# A nanobody against a Microbacterium DUF1883 protein

The surface this nanobody covers is an exposed strand bearing histidine, arginine and tyrosine side chains, together with the loops around it. It belongs to a DUF1883 domain-containing protein from an unclassified Microbacterium.

Target sequence: MPAGTFQRYDLGTVNAGSEVSVTLSTGANVRLMTSTEFQNYRAGRAHRYYGGLARRSPLKIAVPHTDHWYVTVDLNGLAARTVTTSVQVNRAS

Starting nanobody: QVQLVESGGGLVRPGGSLRLSCAASGSISTFNKLGWYRQAPGKQRELVARISSDGGTNYADSVKGRFTISRDNAKNAVYLQMNSLKPEDTAVYYCNALHARYIHTSYWGQGTQVTVSS

The predicted pose of the binder on its target:
């Protein structure tokens, strides 16, 4: 991945209690963000997120409230240059 | 809510040095990572240097051996010493702080311009 770039996954509306599972070929920075926080992230503004540096795969993140969610994956600060990612959502009703 | 303010940027000739400072409005001792990123015109913002709470450092390959990150918890400041500057180091440099708890919060400064040219 070019420096400063990221992969993005638009999850749409995801209910509270759902689980996001991020499978990674290498350690990576993973961020689960509401649509609003994703816009802050893209703009280089302060933002909040769940997840963080994933050292194991899959990384599983509980969705804390119903909203429109995104997952992003980046390699900033890490030695790897590529990562293969898949995202699965175990949706709560 | 933490504010970060960068200073120390400017115009310098190739081979010169600059020292960037980042002043925080609150204690920096609680942040898990503190760092410097840069963004050149038409490019994405990229990591330059990062220091973790345990003192571990990480540098972009393009700056290793030339740049040194440090922190002063008593002054709530983060520094980037930039030596042997090259034209490709020209960018806006941004301070970043990460508070990593159950929810992660990432803060950014407004940036300071560094220009390296003859």
């Amino acid at each position: 991945m070019p420096a400063g770039t990221f992969q993005r996954y638009d999850l749409g509306t995801v209910n509270a209690g759902s689980e996001v599972s991020v499978t990674l070929s290498t350690g990576a920075n993973v961020r689960l963000m509401t649509s609003t926080e994703f816009q802050n992230y893209r703009a280089g503004r302060a933002h909040r997120y769940y997840g963080g540096l994933a050292r194991r795969s899959p990384l599983k993140i509980a969705v804390p409230h119903t909203d429109h969610w995104y997952v992003t994956v980046d390699l900033n600060g890490l030695a790897a240059r590529t990562v293969t990612t898949s995202v699965q959502v175990n949706r709560a009703s | 809510q933490v504010q970060l303010v960068e200073s120390g940027g400017g115009l310098v000739r190739p081979g010169g040095s600059l020292r960037l400072s980042c002043a925080a409005s609150g204690s920096i001792s609680t942040f898990n990572k503190l760092g410097w990123y840069r963004q050149a015109p038409g490019k994405q913002r990229e990591l330059v240097a990062r220091i973790s709470s345990d003192g571990g450092t990480n540098y972009a390959d393009s700056v290793k051996g030339r740049f040194t990150i440090s922190r002063d918890n008593a002054k709530n400041a983060v520094y980037l010493q930039m030596n042997s500057l090259k034209p490709e180091d020209t960018a806006v440099y941004y301070c970043n702080a990460l508070h990593a708890r159950y929810i992660h919060t990432s803060y950014w400064g407004q940036g300071t311009q560094v220009t390296v040219s003859s």

All structures and outcomes here are computed, and none rests on a binding measurement. Residues are numbered sequentially along each chain, not by an antibody scheme.

At the start, the binder's third hypervariable loop, CDR3, runs along the target strand from His47 to Tyr50, while its framework and CDR2 reach nearby loops. Each design is made from the current lead, initially the starting nanobody, and compared with it. Substitutions are always in the binder, and they carry forward only when a design takes the lead.

## CDR3 along the target strand

What does I103W do? The binder's Ile103 rests against the target's Arg48 and Tyr50. With tryptophan there, the modelled interface deteriorates sharply, and no reliable binding arrangement emerges. The broad indole ring is probably too bulky for the space beside those side chains.

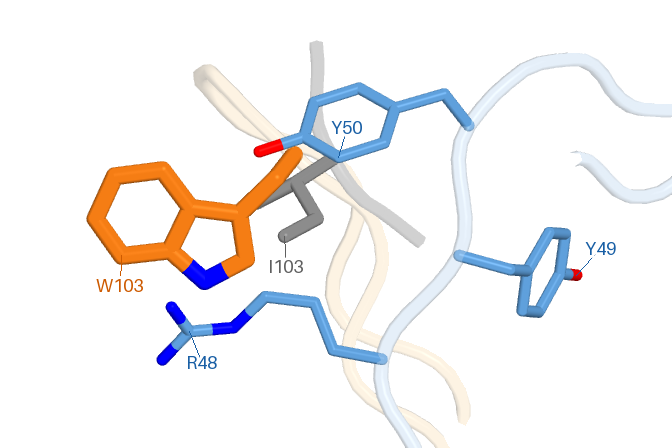
Close-up of I103W near the target's Arg48, Tyr49 and Tyr50, with the old side chain gray, the new one orange and target residues blue. Only one of the repeated predictions is pictured each time, with dashes for its possible hydrogen bonds; the text counts only contacts that most of the models share.

How does S106H fare? The binder's Ser106 forms a backbone-to-backbone hydrogen bond with the target's His47. The modelled interface deteriorates greatly, leaving the nanobody's placement uncertain. Histidine has the same backbone groups, so the likely difficulty is fitting its rigid ring this close to the strand.

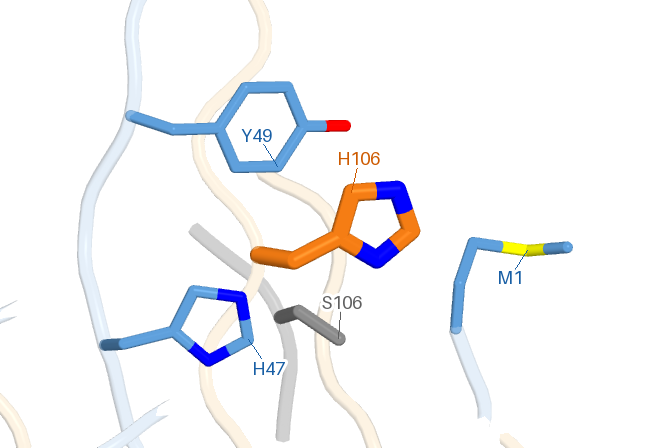
S106H beside the target's Met1, His47 and Tyr49.

What happens with H99R/H104I/S106E? In CDR3, His99 has no consistent partner, His104 pairs its backbone with the target's Tyr49 and touches Tyr49 and Gly52, and Ser106 pairs with the target's His47. The modelled interface improves greatly, and this design becomes the current lead.

Glu106 keeps the backbone bond, lies against His47 and Tyr49, hydrogen-bonds to Tyr49 and forms a salt bridge with the target's Arg31. Ile104 retains the Tyr49 contacts but leaves Gly52, while Arg99 still lacks a regular partner. The nanobody also repositions: its Tyr94, Ile103 and Tyr107 gain contacts with the target's Met1, Tyr49 and Ala46 respectively, as contacts with Ala3 and Gly4 and a hydrogen bond to Gly77 disappear. The new charge pair is a plausible contributor, though this design cannot separate the three substitutions.

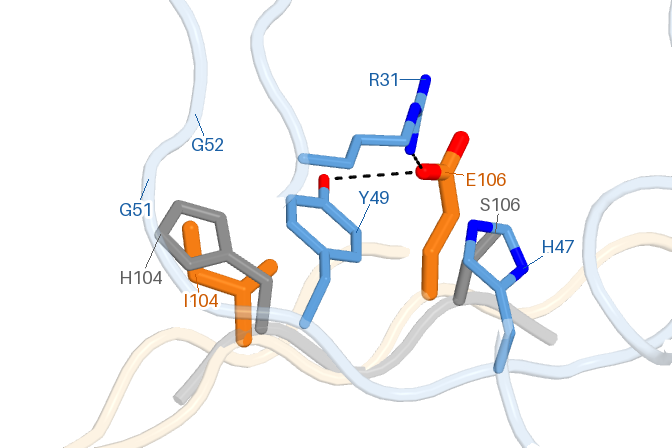
H104I and S106E with the target's Arg31, His47, Tyr49, Gly51 and Gly52.

What comes of Y107D, one position along? The binder's Tyr107 leans on the target's Ala46. A steep deterioration of the modelled interface follows, with no dependable docking. Aspartate may be too short to keep that contact, and it would put a negative charge beside a methyl group and the loop's backbone carbonyls.

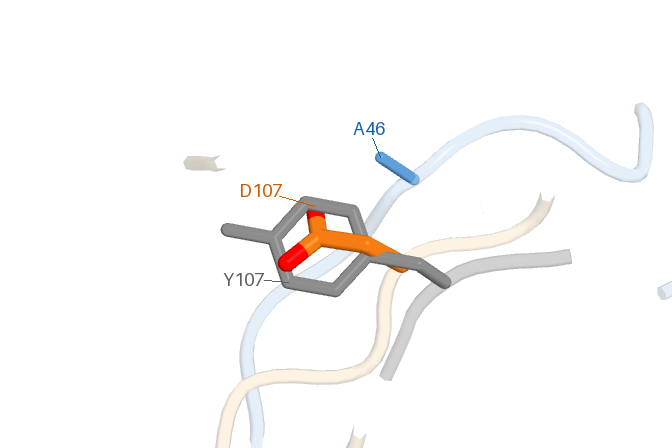
Y107D next to the target's Ala46.

## The site formed by the target's Arg31, His47 and Tyr49

What is the effect of E106R? The binder's Glu106 pairs its charge with Arg31 and both touches and hydrogen-bonds to His47 and Tyr49. The modelled interface deteriorates severely, and the complex cannot be placed with confidence. Reversing the charge presumably turns attraction to Arg31 into repulsion.

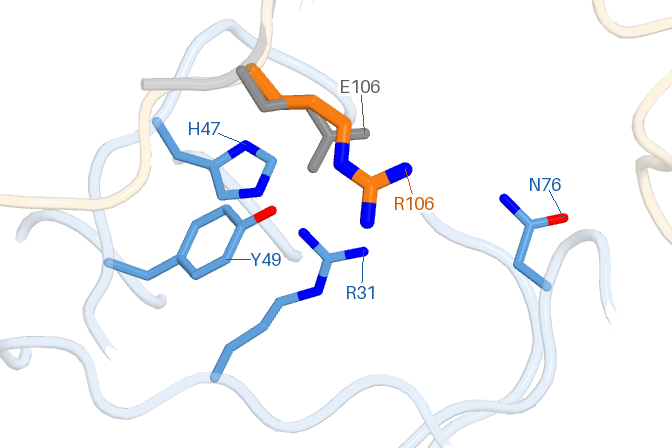
E106R overlaid on the earlier design's pose, with the target's Arg31, His47, Tyr49 and Asn76.

And what of E106L? It replaces the same glutamate, the partner of Arg31, His47 and Tyr49, with a nonpolar residue of similar size. Again the modelled interface deteriorates greatly, without a credible pose. Leucine could offer surface to the two rings, but its side chain forms neither salt bridges nor hydrogen bonds, which suggests that filling the space is not enough.

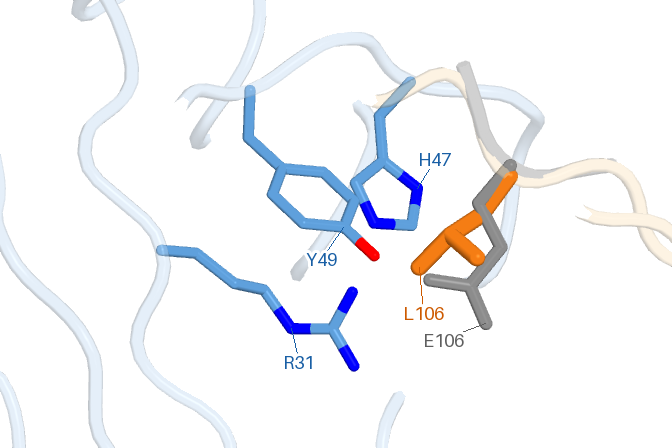
E106L overlaid on the earlier design's pose, near the target's Arg31, His47 and Tyr49.

Where does E106S lead? It trades Glu106, with its salt bridge and hydrogen bond to Tyr49, for the original serine. The result is a large deterioration of the modelled interface and no settled binding mode. Serine is uncharged and probably too short to reach Arg31. The starting nanobody does dock with serine here, so the dependence on glutamate seems strongest once Arg99 and Ile104 are present.

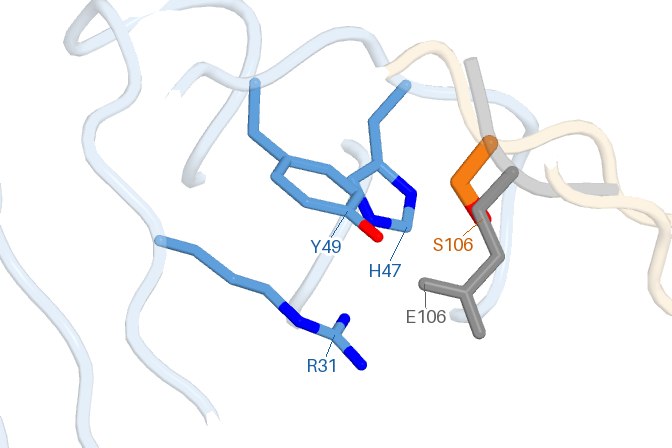
E106S with the target's Arg31, His47 and Tyr49.

## The margins near the target's Tyr49 and Tyr50

What does Y102R change? Tyr102, in CDR3, only grazes the target's Tyr50. The modelled interface improves, and Arg102 is carried forward in the current lead. The arginine brushes Tyr50 just as lightly, so the contacts do not explain the gain.

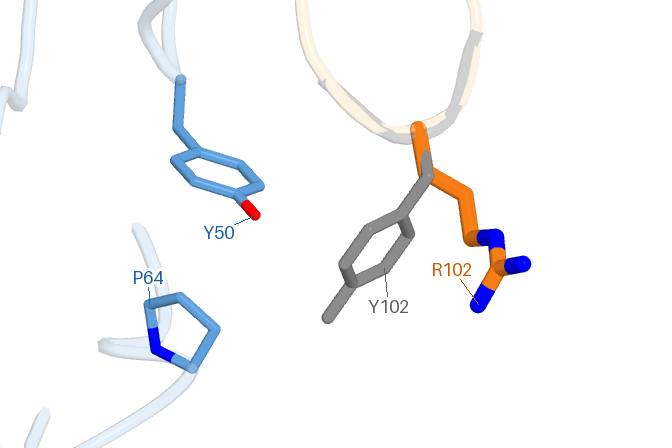
Y102R with the target's Tyr50 and Pro64.

How does L98F compare? Leu98, early in CDR3, makes only glancing contact with the target's Tyr49. With phenylalanine, the modelled interface deteriorates. The ring still scarcely meets Tyr49, although the binder's Glu106 now sits more closely against that tyrosine. The added bulk brings no new direct contact, and the cause of the loss is unclear.

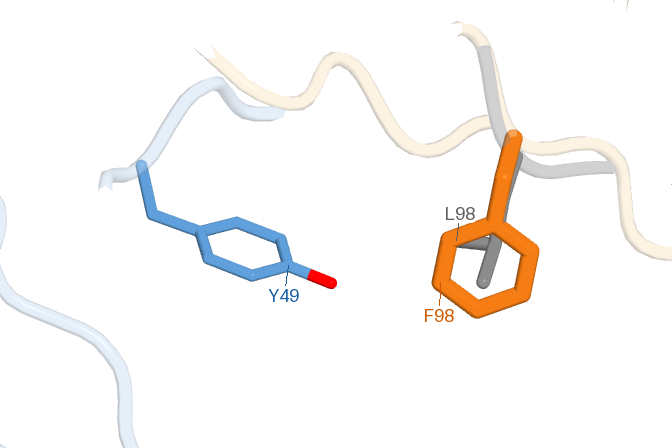
L98F beside the target's Tyr49.

## The CDR3 strand and the target's loop at Gly44 to Ala46

What results from L98T/E106Q/Y107N? The binder's Leu98 skims the target's Tyr49, Glu106 engages Arg31, His47 and Tyr49, and Tyr107 touches Ala46. Together the substitutions make the modelled interface deteriorate sharply, and no trustworthy pose remains. Glutamine keeps the shape of glutamate without its charge, a likely cost, but the two shortened side chains could also contribute.

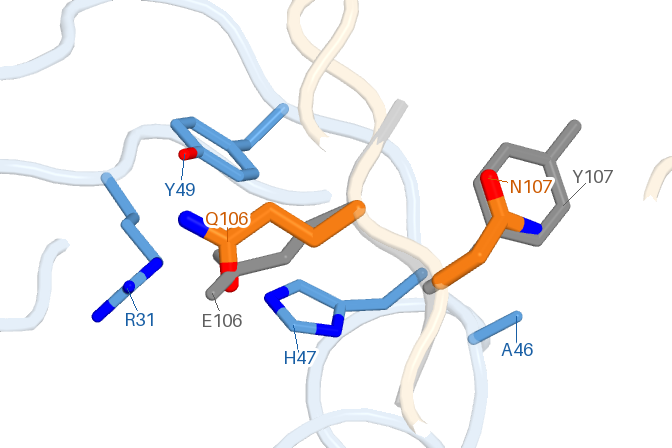
E106Q and Y107N overlaid on the earlier design's pose, with the target's Arg31, Ala46, His47 and Tyr49.

What about I104T/T105V/E106S, at consecutive positions? Ile104 pairs with and rests on the target's Tyr49, Thr105 touches Arg48, and Glu106 holds the salt bridge to Arg31. The modelled interface deteriorates greatly, and the docking becomes uncertain. E106S is damaging by itself in an earlier lead, so little can be concluded about its two neighbours.

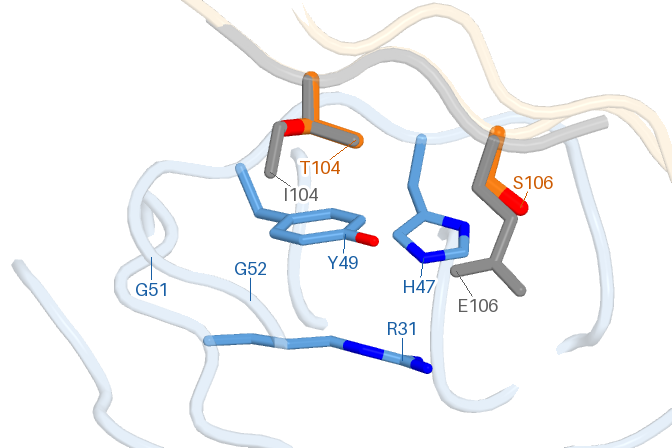
E106S and I104T with the target's Arg31, His47, Tyr49, Gly51 and Gly52.

What does Y107K bring? The binder's Tyr107 contacts only Ala46 on the target. Here the modelled interface improves, making this design the current lead. Lys107 lies along the target's Arg45 and Ala46 and hydrogen-bonds to the backbone of Gly44. In the framework, Tyr37 now meets the target's Gly77, and Gln44 touches Leu75 and bonds to its backbone. Lysine probably suits the site because its long chain covers the loop while its amino group donates to a carbonyl, neither of which aspartate could do.

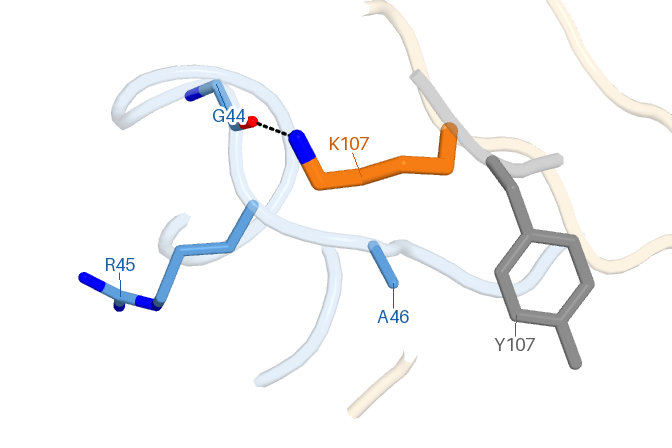
Y107K against the target's Gly44, Arg45 and Ala46.

How does R102G/I104T/E106S turn out? The binder's Arg102 is in faint contact with the target's Tyr50, Ile104 pairs with Tyr49, and Glu106 bonds to Arg31, His47 and Tyr49. The modelled interface deteriorates severely, with no convincing placement. Losing the glutamate may be enough to explain this, though glycine could also make the loop more flexible.

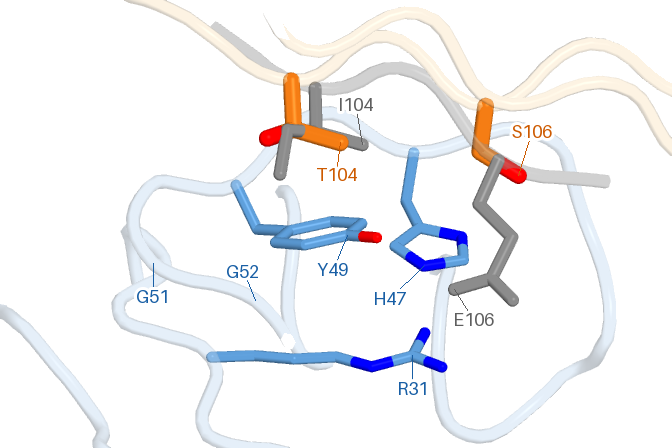
E106S and I104T near the target's Arg31, His47, Tyr49, Gly51 and Gly52.

What follows from L98V/I103N/I104P? The binder's Leu98 grazes the target's Tyr49, Ile103 spans Arg48, Tyr49 and Tyr50, and Ile104 pairs its backbone with Tyr49. There is a large deterioration in the modelled interface, and the nanobody finds no well-defined position. Proline lacks a backbone amide hydrogen and could break the strand pairing, while asparagine gives up nonpolar surface. Their shares cannot be told apart.

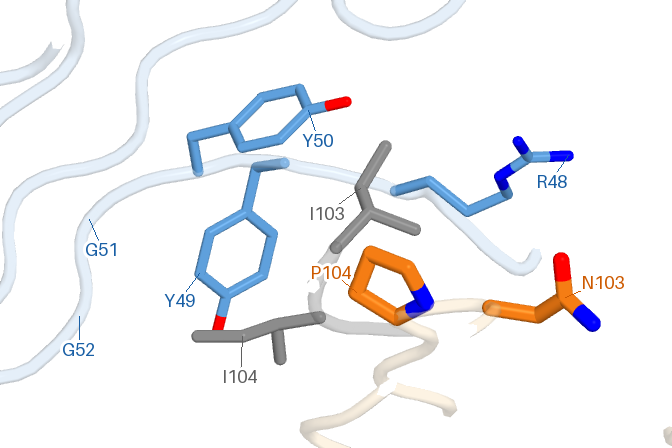
I104P and I103N overlaid on the earlier design's pose, with the target's Arg48, Tyr49, Tyr50, Gly51 and Gly52.

What difference does K107R make? The binder's Lys107 bonds to the target's Gly44 backbone and lies along its Arg45 and Ala46. Although the charge is unchanged, the modelled interface deteriorates. Arg107 keeps only the Ala46 contact, and Glu106 loses a hydrogen bond to His47. New contacts from the binder's Arg45, Tyr94 and Trp108 to the target's Met1 do not compensate. The wide, flat tip of arginine seems to fit this loop less well than lysine's compact one.

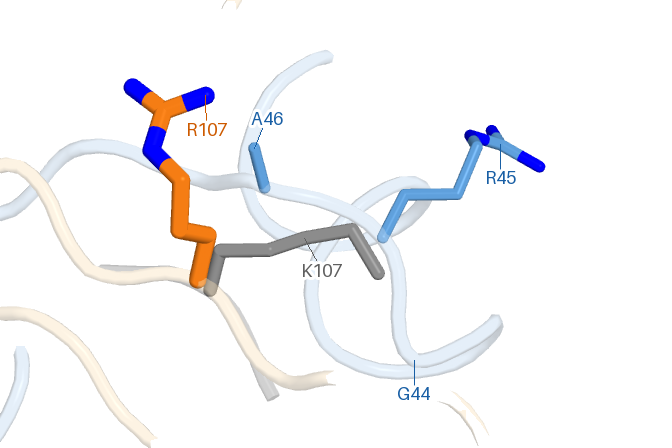
K107R with the target's Gly44, Arg45 and Ala46.

## Side chains around the target's Tyr49

What does R102Y/I103K/E106L yield? The binder's Arg102 brushes the target's Tyr50, Ile103 covers Arg48 to Tyr50, and Glu106 is bonded to Arg31, His47 and Tyr49. The modelled interface deteriorates steeply and no longer has a reliable geometry. Two substitutions undo features of the lead that single changes have already shown to matter, and Lys103 may also be repelled by Arg48.

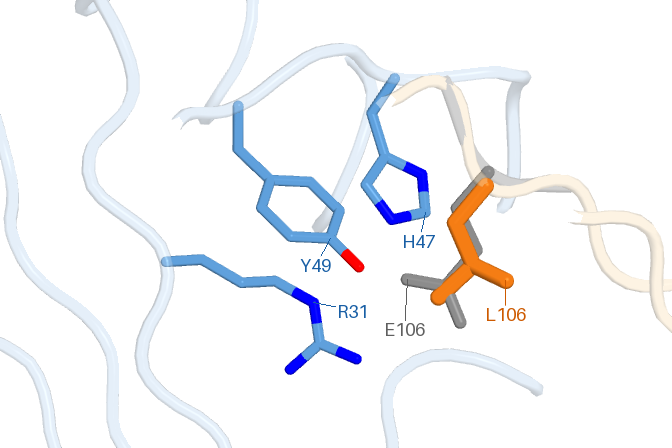
E106L overlaid on the earlier design's pose, beside the target's Arg31, His47 and Tyr49.

How does L98F behave with Lys107 in place? The binder's Leu98 still only skims the target's Tyr49. This time the deterioration of the modelled interface is large. Phe98 gains no closer contact, but the nanobody moves, and its Gln44 loses contact with the target's Leu75 along with hydrogen bonds to the Leu75 and Leu78 backbones. The larger ring may disturb how the binder is seated, at a cost elsewhere in the interface.

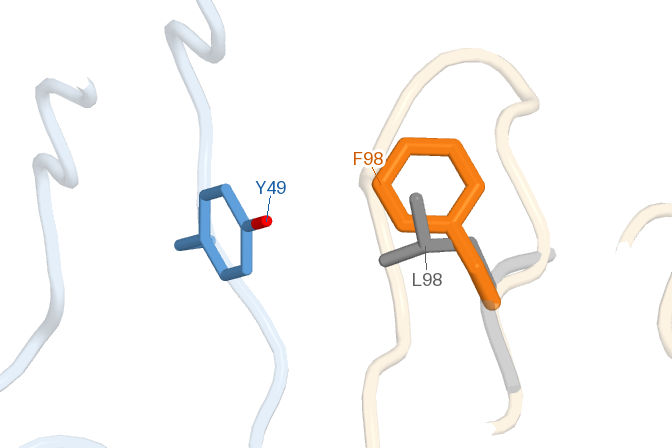
L98F near the target's Tyr49.

What is the outcome of R102W/I103V/E106Q? The binder's Arg102 lightly meets the target's Tyr50, Ile103 rests on Arg48, Tyr49 and Tyr50, and Glu106 forms the salt bridge with Arg31. The modelled interface deteriorates greatly, leaving the docking unresolved. Both designs containing Gln106 end this way, consistent with a need for negative charge, but neither tests it alone.

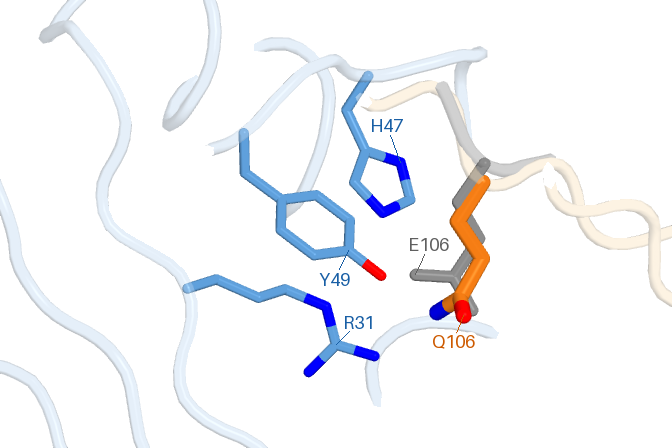
E106Q overlaid on the earlier design's pose, with the target's Arg31, His47 and Tyr49.

What does E106I do? The binder's Glu106 makes its salt bridge to the target's Arg31 and hydrogen bonds to His47 and Tyr49. With isoleucine, the modelled interface deteriorates sharply, and no clear pose is found. Branched residues generally suit strands, but, as with leucine, a nonpolar side chain apparently cannot replace these polar interactions.

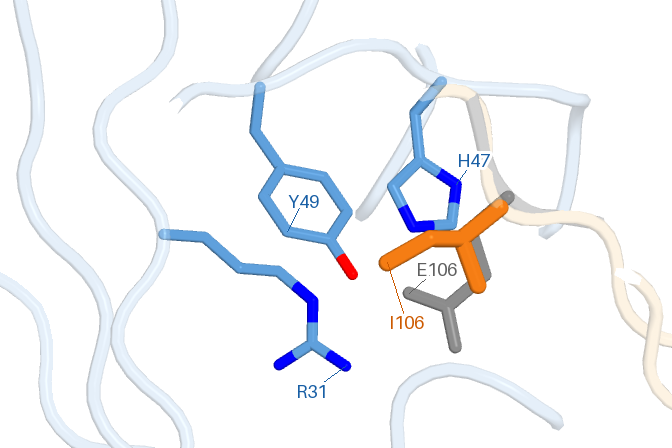
E106I overlaid on the earlier design's pose, facing the target's Arg31, His47 and Tyr49.

## The whole interface

The best design overall carries H99R/Y102R/H104I/S106E/Y107K. Its modelled interface is confidently predicted and greatly improved over the start.

Final nanobody: QVQLVESGGGLVRPGGSLRLSCAASGSISTFNKLGWYRQAPGKQRELVARISSDGGTNYADSVKGRFTISRDNAKNAVYLQMNSLKPEDTAVYYCNALRARRIITEKWGQGTQVTVSS

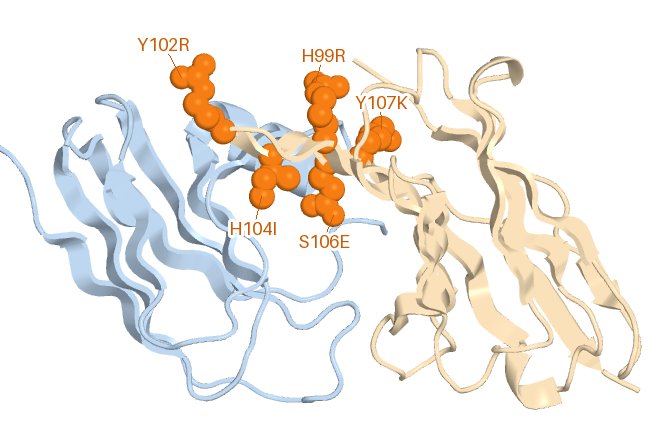
The final complex, with the target pale blue, the binder pale orange and the side chains that differ from the start as orange spheres.

What does this target want from a binder? The predictions favor a CDR3 that pairs with the exposed strand, through backbone hydrogen bonds from binder positions 104 and 106 to the target's Tyr49 and His47. The clearest side-chain preference is glutamate at 106, long enough and suitably charged to reach Arg31 while bonding to Tyr49. At 107 they favor lysine, which lies along the target's Arg45 and Ala46 and reaches the Gly44 backbone.

Isoleucine at 103 supplies a moderately sized nonpolar contact across Arg48, Tyr49 and Tyr50, supported by Ile104 against Tyr49 and Thr105 against Arg48. Arginine is preferred to tyrosine at 102 for reasons the contacts leave open, and the separate value of Arg99 and Ile104 is unknown. The framework completes the modelled interface, with the binder's Gln44 bonding to the target's backbone at Leu75, Leu78 and Ala80, and the binder's Arg45 to the backbone at Met1, Pro2 and Gly77.

The predictions argue against replacing Glu106 with a short, nonpolar or positive residue, against aspartate or arginine at 107, and against phenylalanine at 98 or tryptophan at 103. Proline in the paired strand is also suspect, though it is tested only in combination.